Researcher: The target is a STAS domain-containing protein from Defluviimonas, possibly just one domain of it: MRDSEIPTKAIGGASELTLPARLDLTAACPLQDALLSHRGAALNVDAGAVEHLGTPCLQVLLAAAAEWRALRQHLDVTPMSEAFRDALRSFGLTPPDLAAHGSGEINVAGTCTSWA

The starting design is a 74-residue minibinder: SETIFEKQRKTNVAVLELIAQGKLDEAEKLLEKFRKEHPELPSVVYEEFKKKIRELKKDPSEENKKALYKLIQN

Where does it sit?

Modeller: On a mostly helical surface of the target, taking in Gln32, Leu36 and the stretch from Thr55 to Glu67, with Leu25, Phe91 and Leu93 nearby. All the structures and binding outcomes here are computed, not measured.

Researcher: Arg9, in the binder's first helix, grazes target Cys29 and Gln32. True or false: R9Q changes binding very little.

Modeller: False; predicted binding deteriorates. Gln9 only brushes target Gln32 and Val60, and binder Asn74 loses its backbone hydrogen bond to target His52. Arginine's reach or charge may help, though such light contacts leave the reason unclear.

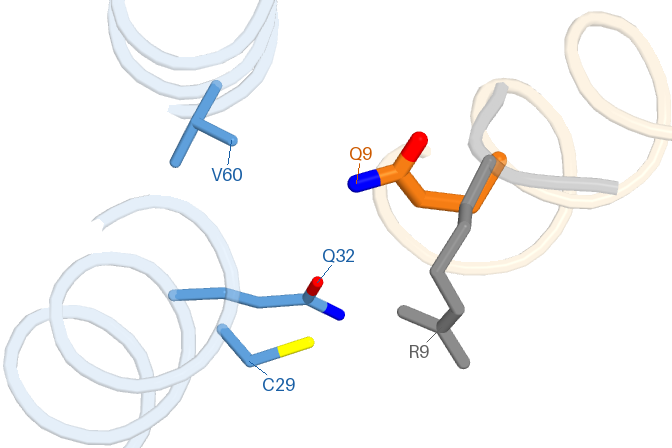
R9Q beside target Cys29, Gln32 and Val60, with the old side chain gray, the new one orange and target residues blue. These views use one predicted model apiece and draw its polar contacts as dashes; the description keeps to bonds found in a majority of the models.

Researcher: Tyr46, in the binder's third helix, hydrogen-bonds to target Gln59. Does Y46L impair binding?

Modeller: No, it improves predicted binding, and Y46L enters the working design. Leu46 gives up the bond and hardly reaches Gln59, so the contacts don't explain the gain. Leucine may fit the binder's own helices better.

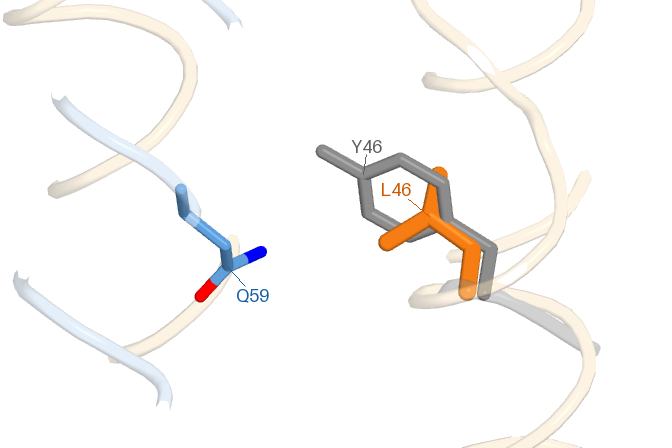
Y46L with target Gln59.

Researcher: Ile72, in the binder's fourth helix, lightly touches target Thr55 and Pro56. Is the I72V variant tighter or looser than the working design?

Modeller: Looser, by prediction. Valine, one carbon smaller, keeps only a glancing contact with Pro56. The missing bulk may help support this end of the binder.

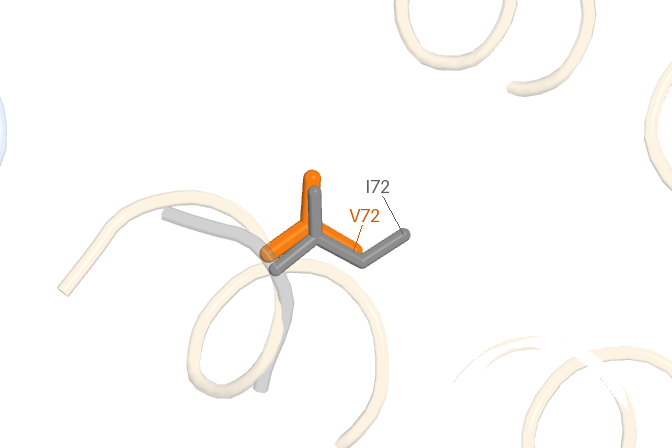
I72V, with no target residue close enough to draw.

Researcher: Gln8, in the binder's first helix, lies against target Gln59 and hydrogen-bonds to its backbone. Would Q8N be an upgrade?

Modeller: No, a large predicted downgrade. Asn8 scarcely touches Gln59, and binder Leu71 also loses its backbone bond to target Thr55. Asparagine offers the same amide on a shorter arm, apparently too short to reach.

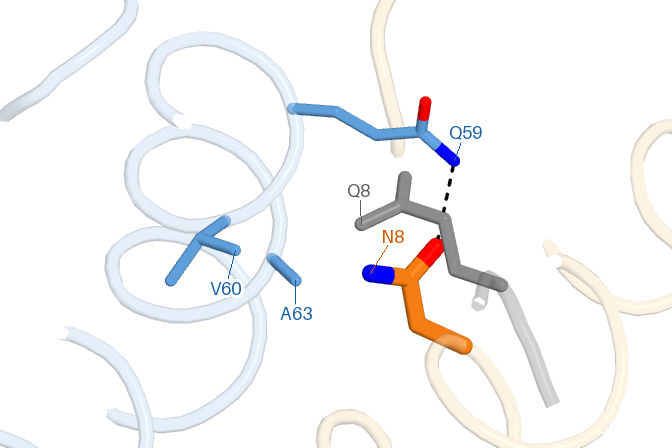
Q8N with target Gln59, Val60 and Ala63.

Researcher: Take that same Gln8, bonded to target Gln59. Does Q8W strengthen or weaken the complex?

Modeller: It weakens the modelled complex greatly, and no reliable binding arrangement emerges. Tryptophan's double ring probably cannot fit against the target helix while reproducing glutamine's bond.

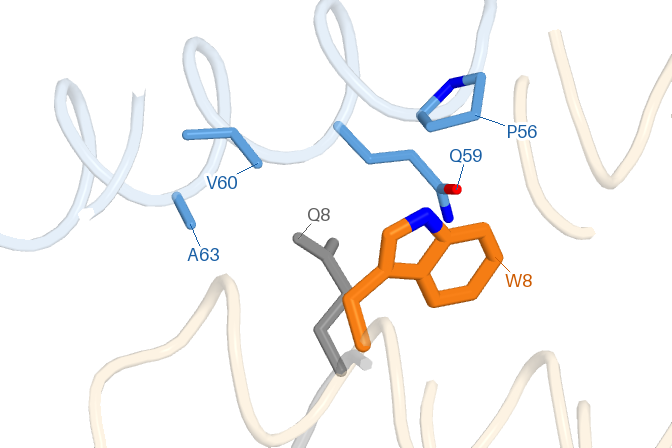
Q8W laid onto the earlier pose, with target Pro56, Gln59, Val60 and Ala63.

Researcher: Back to binder Ile72, just beside target Thr55 and Pro56. With I72Q, does the binder hold on any differently?

Modeller: Yes, it is predicted to lose hold badly, and cannot be placed with confidence. Since isoleucine touches the target so little, I suspect a polar replacement disturbs the binder's own hydrophobic packing.

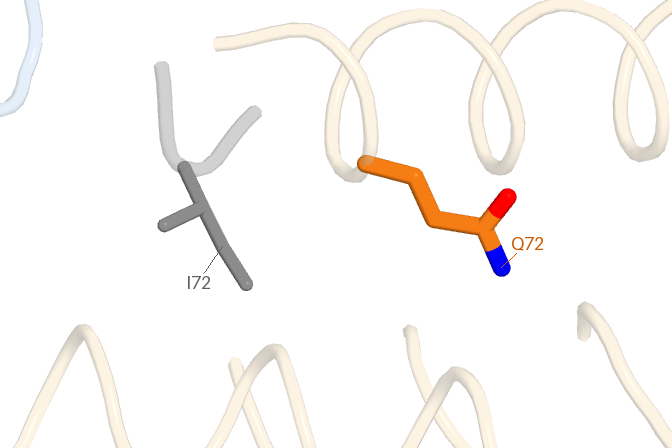
I72Q laid onto the earlier pose, with no target residue near enough to show.

Researcher: Phe49, in the binder's third helix, rests on target Thr55 and Gln59. True or false: F49Q makes little difference.

Modeller: False; computed binding deteriorates sharply. Gln49 leaves both partners and merely skims target Phe91, while binder Leu41 loses target Leu62. A flexible polar chain seems a poor substitute for the ring's broad surface.

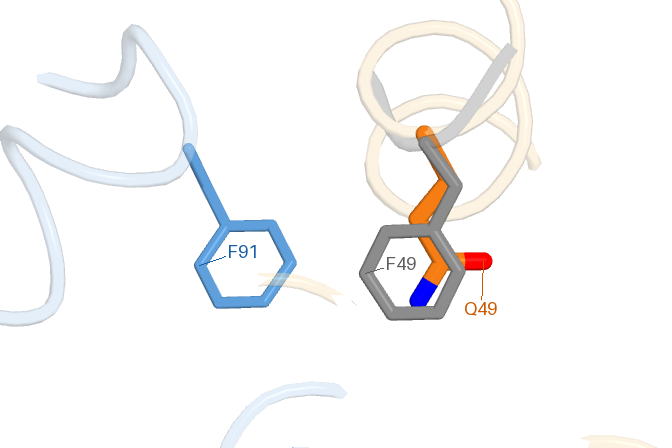
F49Q with target Phe91, the old binder laid onto the new pose.

Researcher: Its neighbour in the binder, Glu48, leans on target Phe91. Does E48D impair binding?

Modeller: Yes, predicted binding is severely impaired. Asp48 still meets Phe91, but binder Phe49 comes off target Thr55 and Gln59. The charge is unchanged, so glutamate's extra length or stronger preference for helices may be what counts.

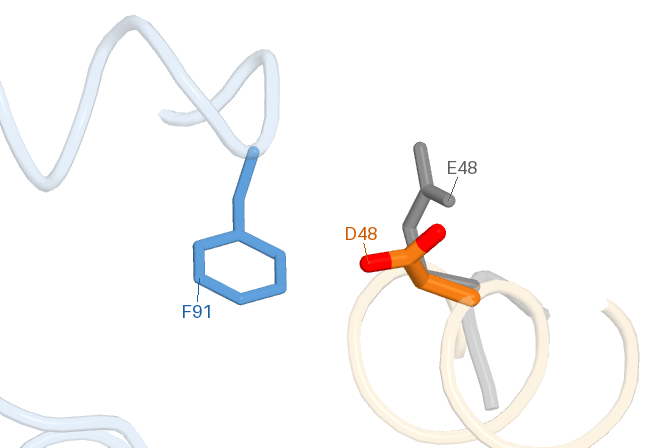
E48D with target Phe91.

Researcher: And E48P, at that same contact with target Phe91: tighter or looser?

Modeller: Much looser in the prediction. Pro48 also keeps Phe91, but binder Phe49 loses target Gln59, and binder Leu71 its bond to target Thr55. Proline, like aspartate, is unfavourable within a helix, so both may unsettle the surrounding contacts.

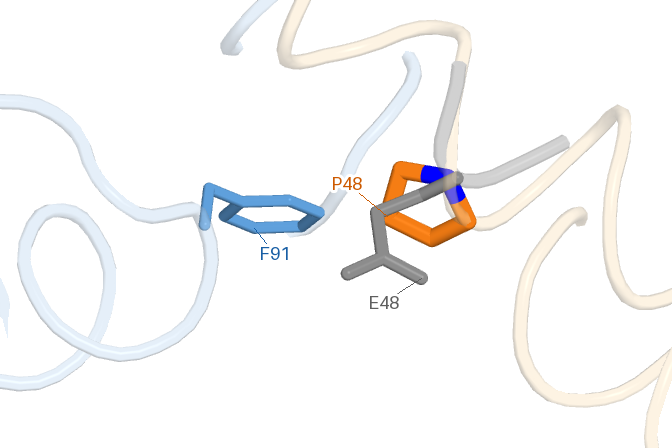
E48P with target Phe91.

Researcher: The binder's terminal Asn74 sits on target Gly54, bonds through its backbone to His52, and hydrogen-bonds to both backbone and side chain of Thr55. Would N74L be an upgrade?

Modeller: No, a steep predicted downgrade, with no trustworthy pose. Leucine's side chain cannot hydrogen-bond, which probably leaves polar groups at the start of the target helix without a partner.

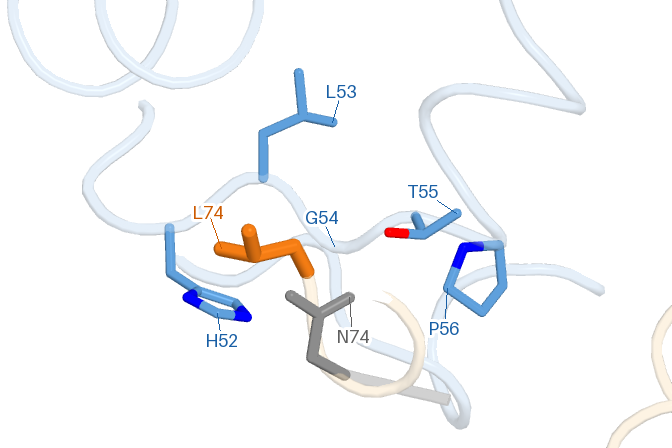
N74L with target His52, Leu53, Gly54, Thr55 and Pro56.

Researcher: Returning to binder Gln8 and its bond to the backbone of target Gln59, does Q8H strengthen or weaken the complex?

Modeller: It is expected to weaken it considerably. His8 lies against Gln59 without making the bond, and binder Asn12 loses its own bond to that residue. Alongside asparagine and tryptophan, this suggests a need for glutamine's particular reach and geometry.

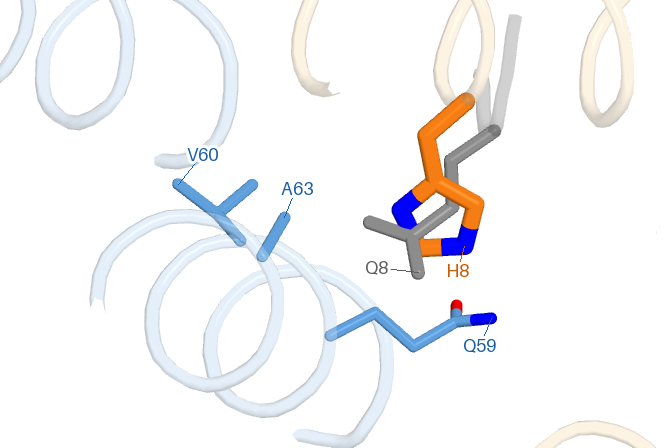
Q8H with target Gln59, Val60 and Ala63.

Researcher: Leu41, in a binder loop, nestles against target Leu62 and Ala63. Does L41E alter the binder's hold?

Modeller: Yes, the modelled hold is far weaker. Glu41 only grazes Ala63, the binder shifts, and its Phe5 leaves target Leu36, Ala63 and Ala64. Burying a charge against this nonpolar patch is probably too costly.

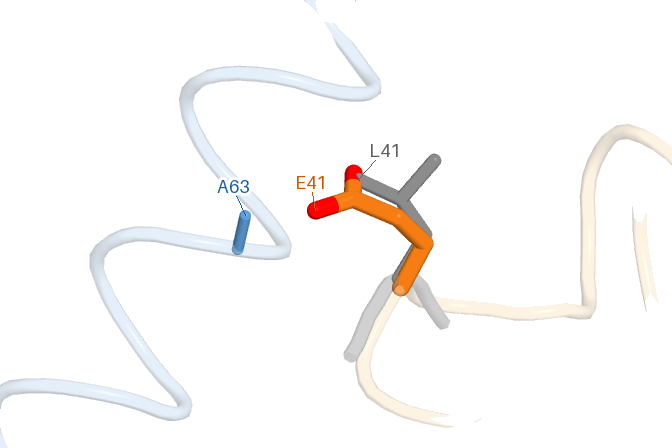
L41E with target Ala63, the old binder laid onto the new pose.

Researcher: In the same loop, binder Glu40 rests on target Ala66. True or false: E40D changes binding very little.

Modeller: False; predicted binding declines. Asp40 makes only faint contact with target Ala66 and Arg69. The shorter chain presumably offers less carbon surface to the alanine.

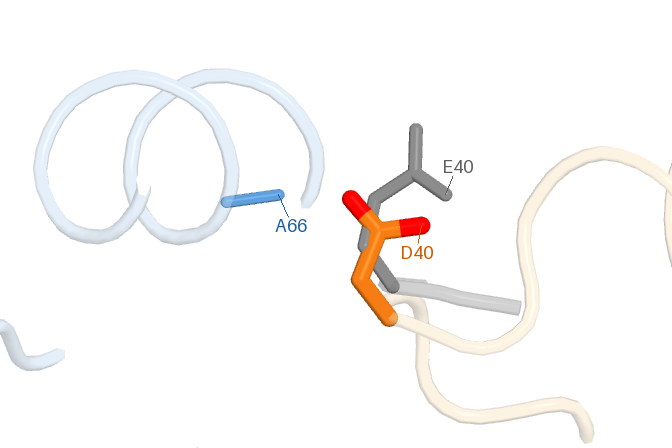
E40D with target Ala66.

Researcher: Phe5, in the binder's first helix, sits among target Gln32, Leu36, Val60, Ala63 and Ala64. Does F5H impair binding?

Modeller: Yes, heavily in the prediction, which finds no dependable pose. Histidine keeps a ring, but its polar nitrogens likely suit this largely hydrophobic pocket poorly.

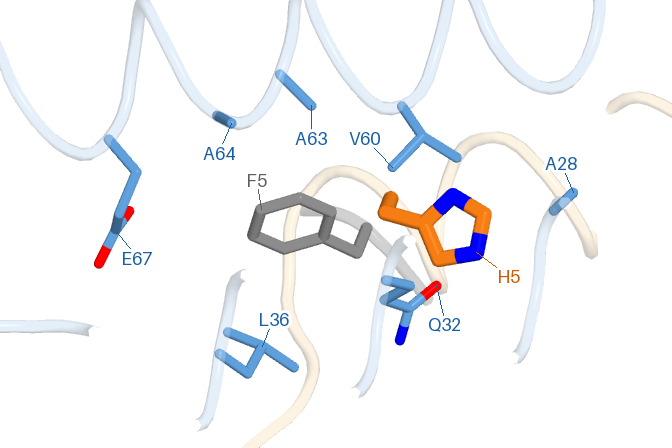
F5H laid onto the earlier pose, with target residues including Gln32, Leu36, Val60, Ala63 and Ala64.

Researcher: Val45, in the binder's third helix, contacts target Gln59 and Phe91. Is V45M tighter or looser?

Modeller: Far looser, as modelled. Met45 keeps Gln59 but trades Phe91 for target Thr55, which binder Phe49 loses. Binder Val44 also leaves target Leu93. The longer chain seems to intrude on its neighbour's space.

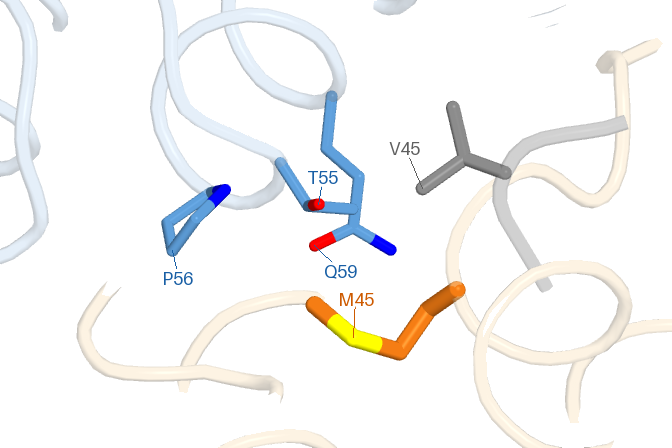
V45M with target Thr55, Pro56 and Gln59, the old binder laid onto the new pose.

Researcher: Suppose binder Ile72, with its light touch on target Thr55 and Pro56, is swapped through I72A. An upgrade?

Modeller: No, a major predicted downgrade. Ala72 still brushes Pro56, but binder Leu41, Pro42 and Phe49 lose target Leu62, Leu93 and Gln59, respectively. With valine and glutamine also faring worse, isoleucine's nonpolar bulk plausibly braces the binder's fold.

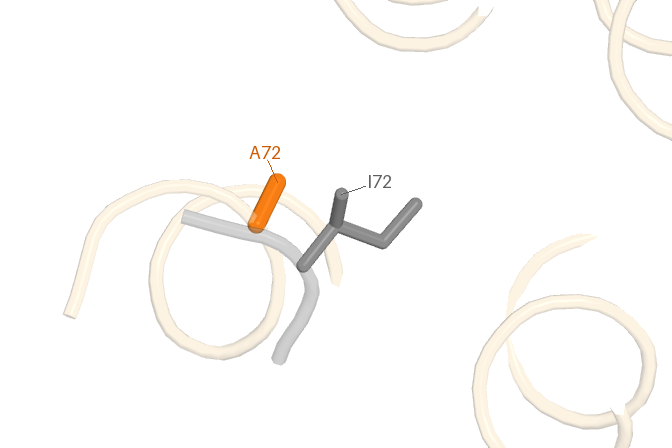
I72A, with no target residue within drawing range.

Researcher: Consider binder Phe5 again, among target Gln32, Leu36, Val60, Ala63 and Ala64. Does F5L strengthen or weaken the complex?

Modeller: It strengthens the predicted complex, so F5L joins Y46L in the working design. Leu5 loses Val60, keeps the others and adds target Leu35 and Glu67. Binder Thr3 now meets target Leu36, Arg39 and Glu67, though binder Glu40, Leu41 and Phe49 each give up a contact. Unlike histidine, leucine is wholly nonpolar, and its branched shape may let the helix settle better.

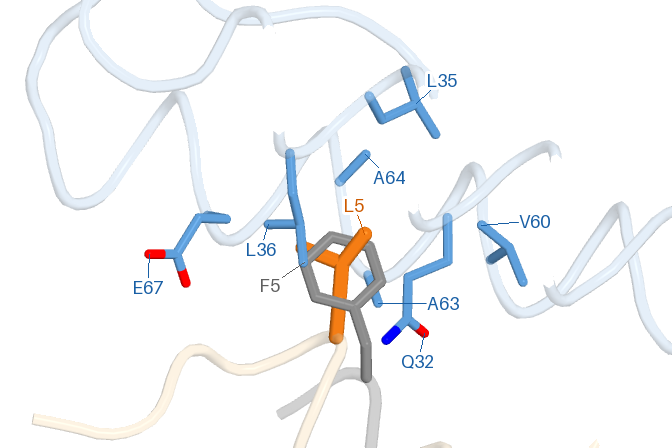
F5L with target Gln32, Leu35, Leu36, Val60, Ala63, Ala64 and Glu67.

Researcher: Val44, in the binder's third helix, touches target Phe91 and Leu93. Does the binder hold on differently with V44L?

Modeller: Yes, it loses much of its predicted hold. Leu44 keeps only Phe91, and across the interface binder Leu5 slips off target Gln32 and Leu35. The extra bulk may tilt the binder.

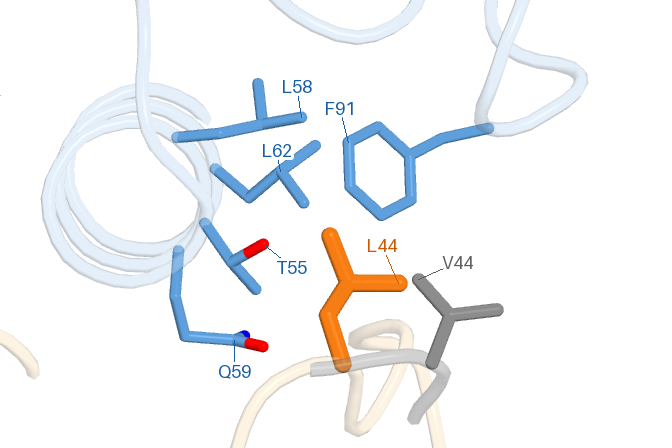
V44L with target Thr55, Leu58, Gln59, Leu62 and Phe91, the old binder laid onto the new pose.

Researcher: Binder Asn74 now pairs backbone to backbone with target Leu25, lies on Gly54 and hydrogen-bonds to Thr55. True or false: N74S changes binding very little.

Modeller: True, as predicted, and the working design keeps asparagine. Ser74 loses the Gly54 contact but preserves the bonds to Leu25 and Thr55. Set against leucine, this suggests a small hydrogen-bonding side chain is what matters.

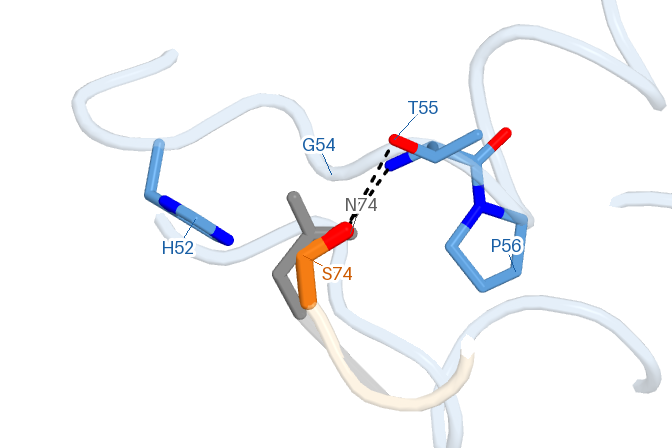
N74S with target His52, Gly54, Thr55 and Pro56.

Researcher: Which design comes out best overall?

Modeller: The one carrying F5L/Y46L, with a confidently modelled interface and far better predicted binding than the start: SETILEKQRKTNVAVLELIAQGKLDEAEKLLEKFRKEHPELPSVVLEEFKKKIRELKKDPSEENKKALYKLIQN

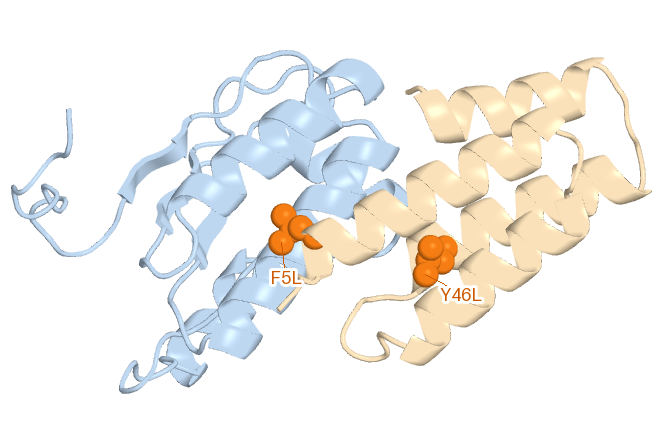
The final complex, with the target pale blue, the binder pale orange and the changed side chains as orange spheres.

Researcher: So what does this target want from a binder?

Modeller: The predictions favor well-fitted hydrophobic side chains around a few precise hydrogen bonds. On the binder, that means leucine at 5 for the pocket by target Leu35, Leu36 and Ala64, nonpolar Leu41, compact valines at 44 and 45 against target Phe91, and Phe49 over target Thr55. Gln8 and Asn12 bond to target Gln59, while asparagine or serine at 74 bonds to Thr55.

They also favor keeping binder Arg9, which ends up in a salt bridge with target Asp33, and glutamate over aspartate at 40 and 48. Leu46 and Ile72 seem to help from behind the interface. The changes to avoid are polar groups at 5, 41, 49 or 72, more bulk at 44 or 45, less bulk at 72, proline at 48, and replacements that remove the hydrogen bonds at 8 or 74.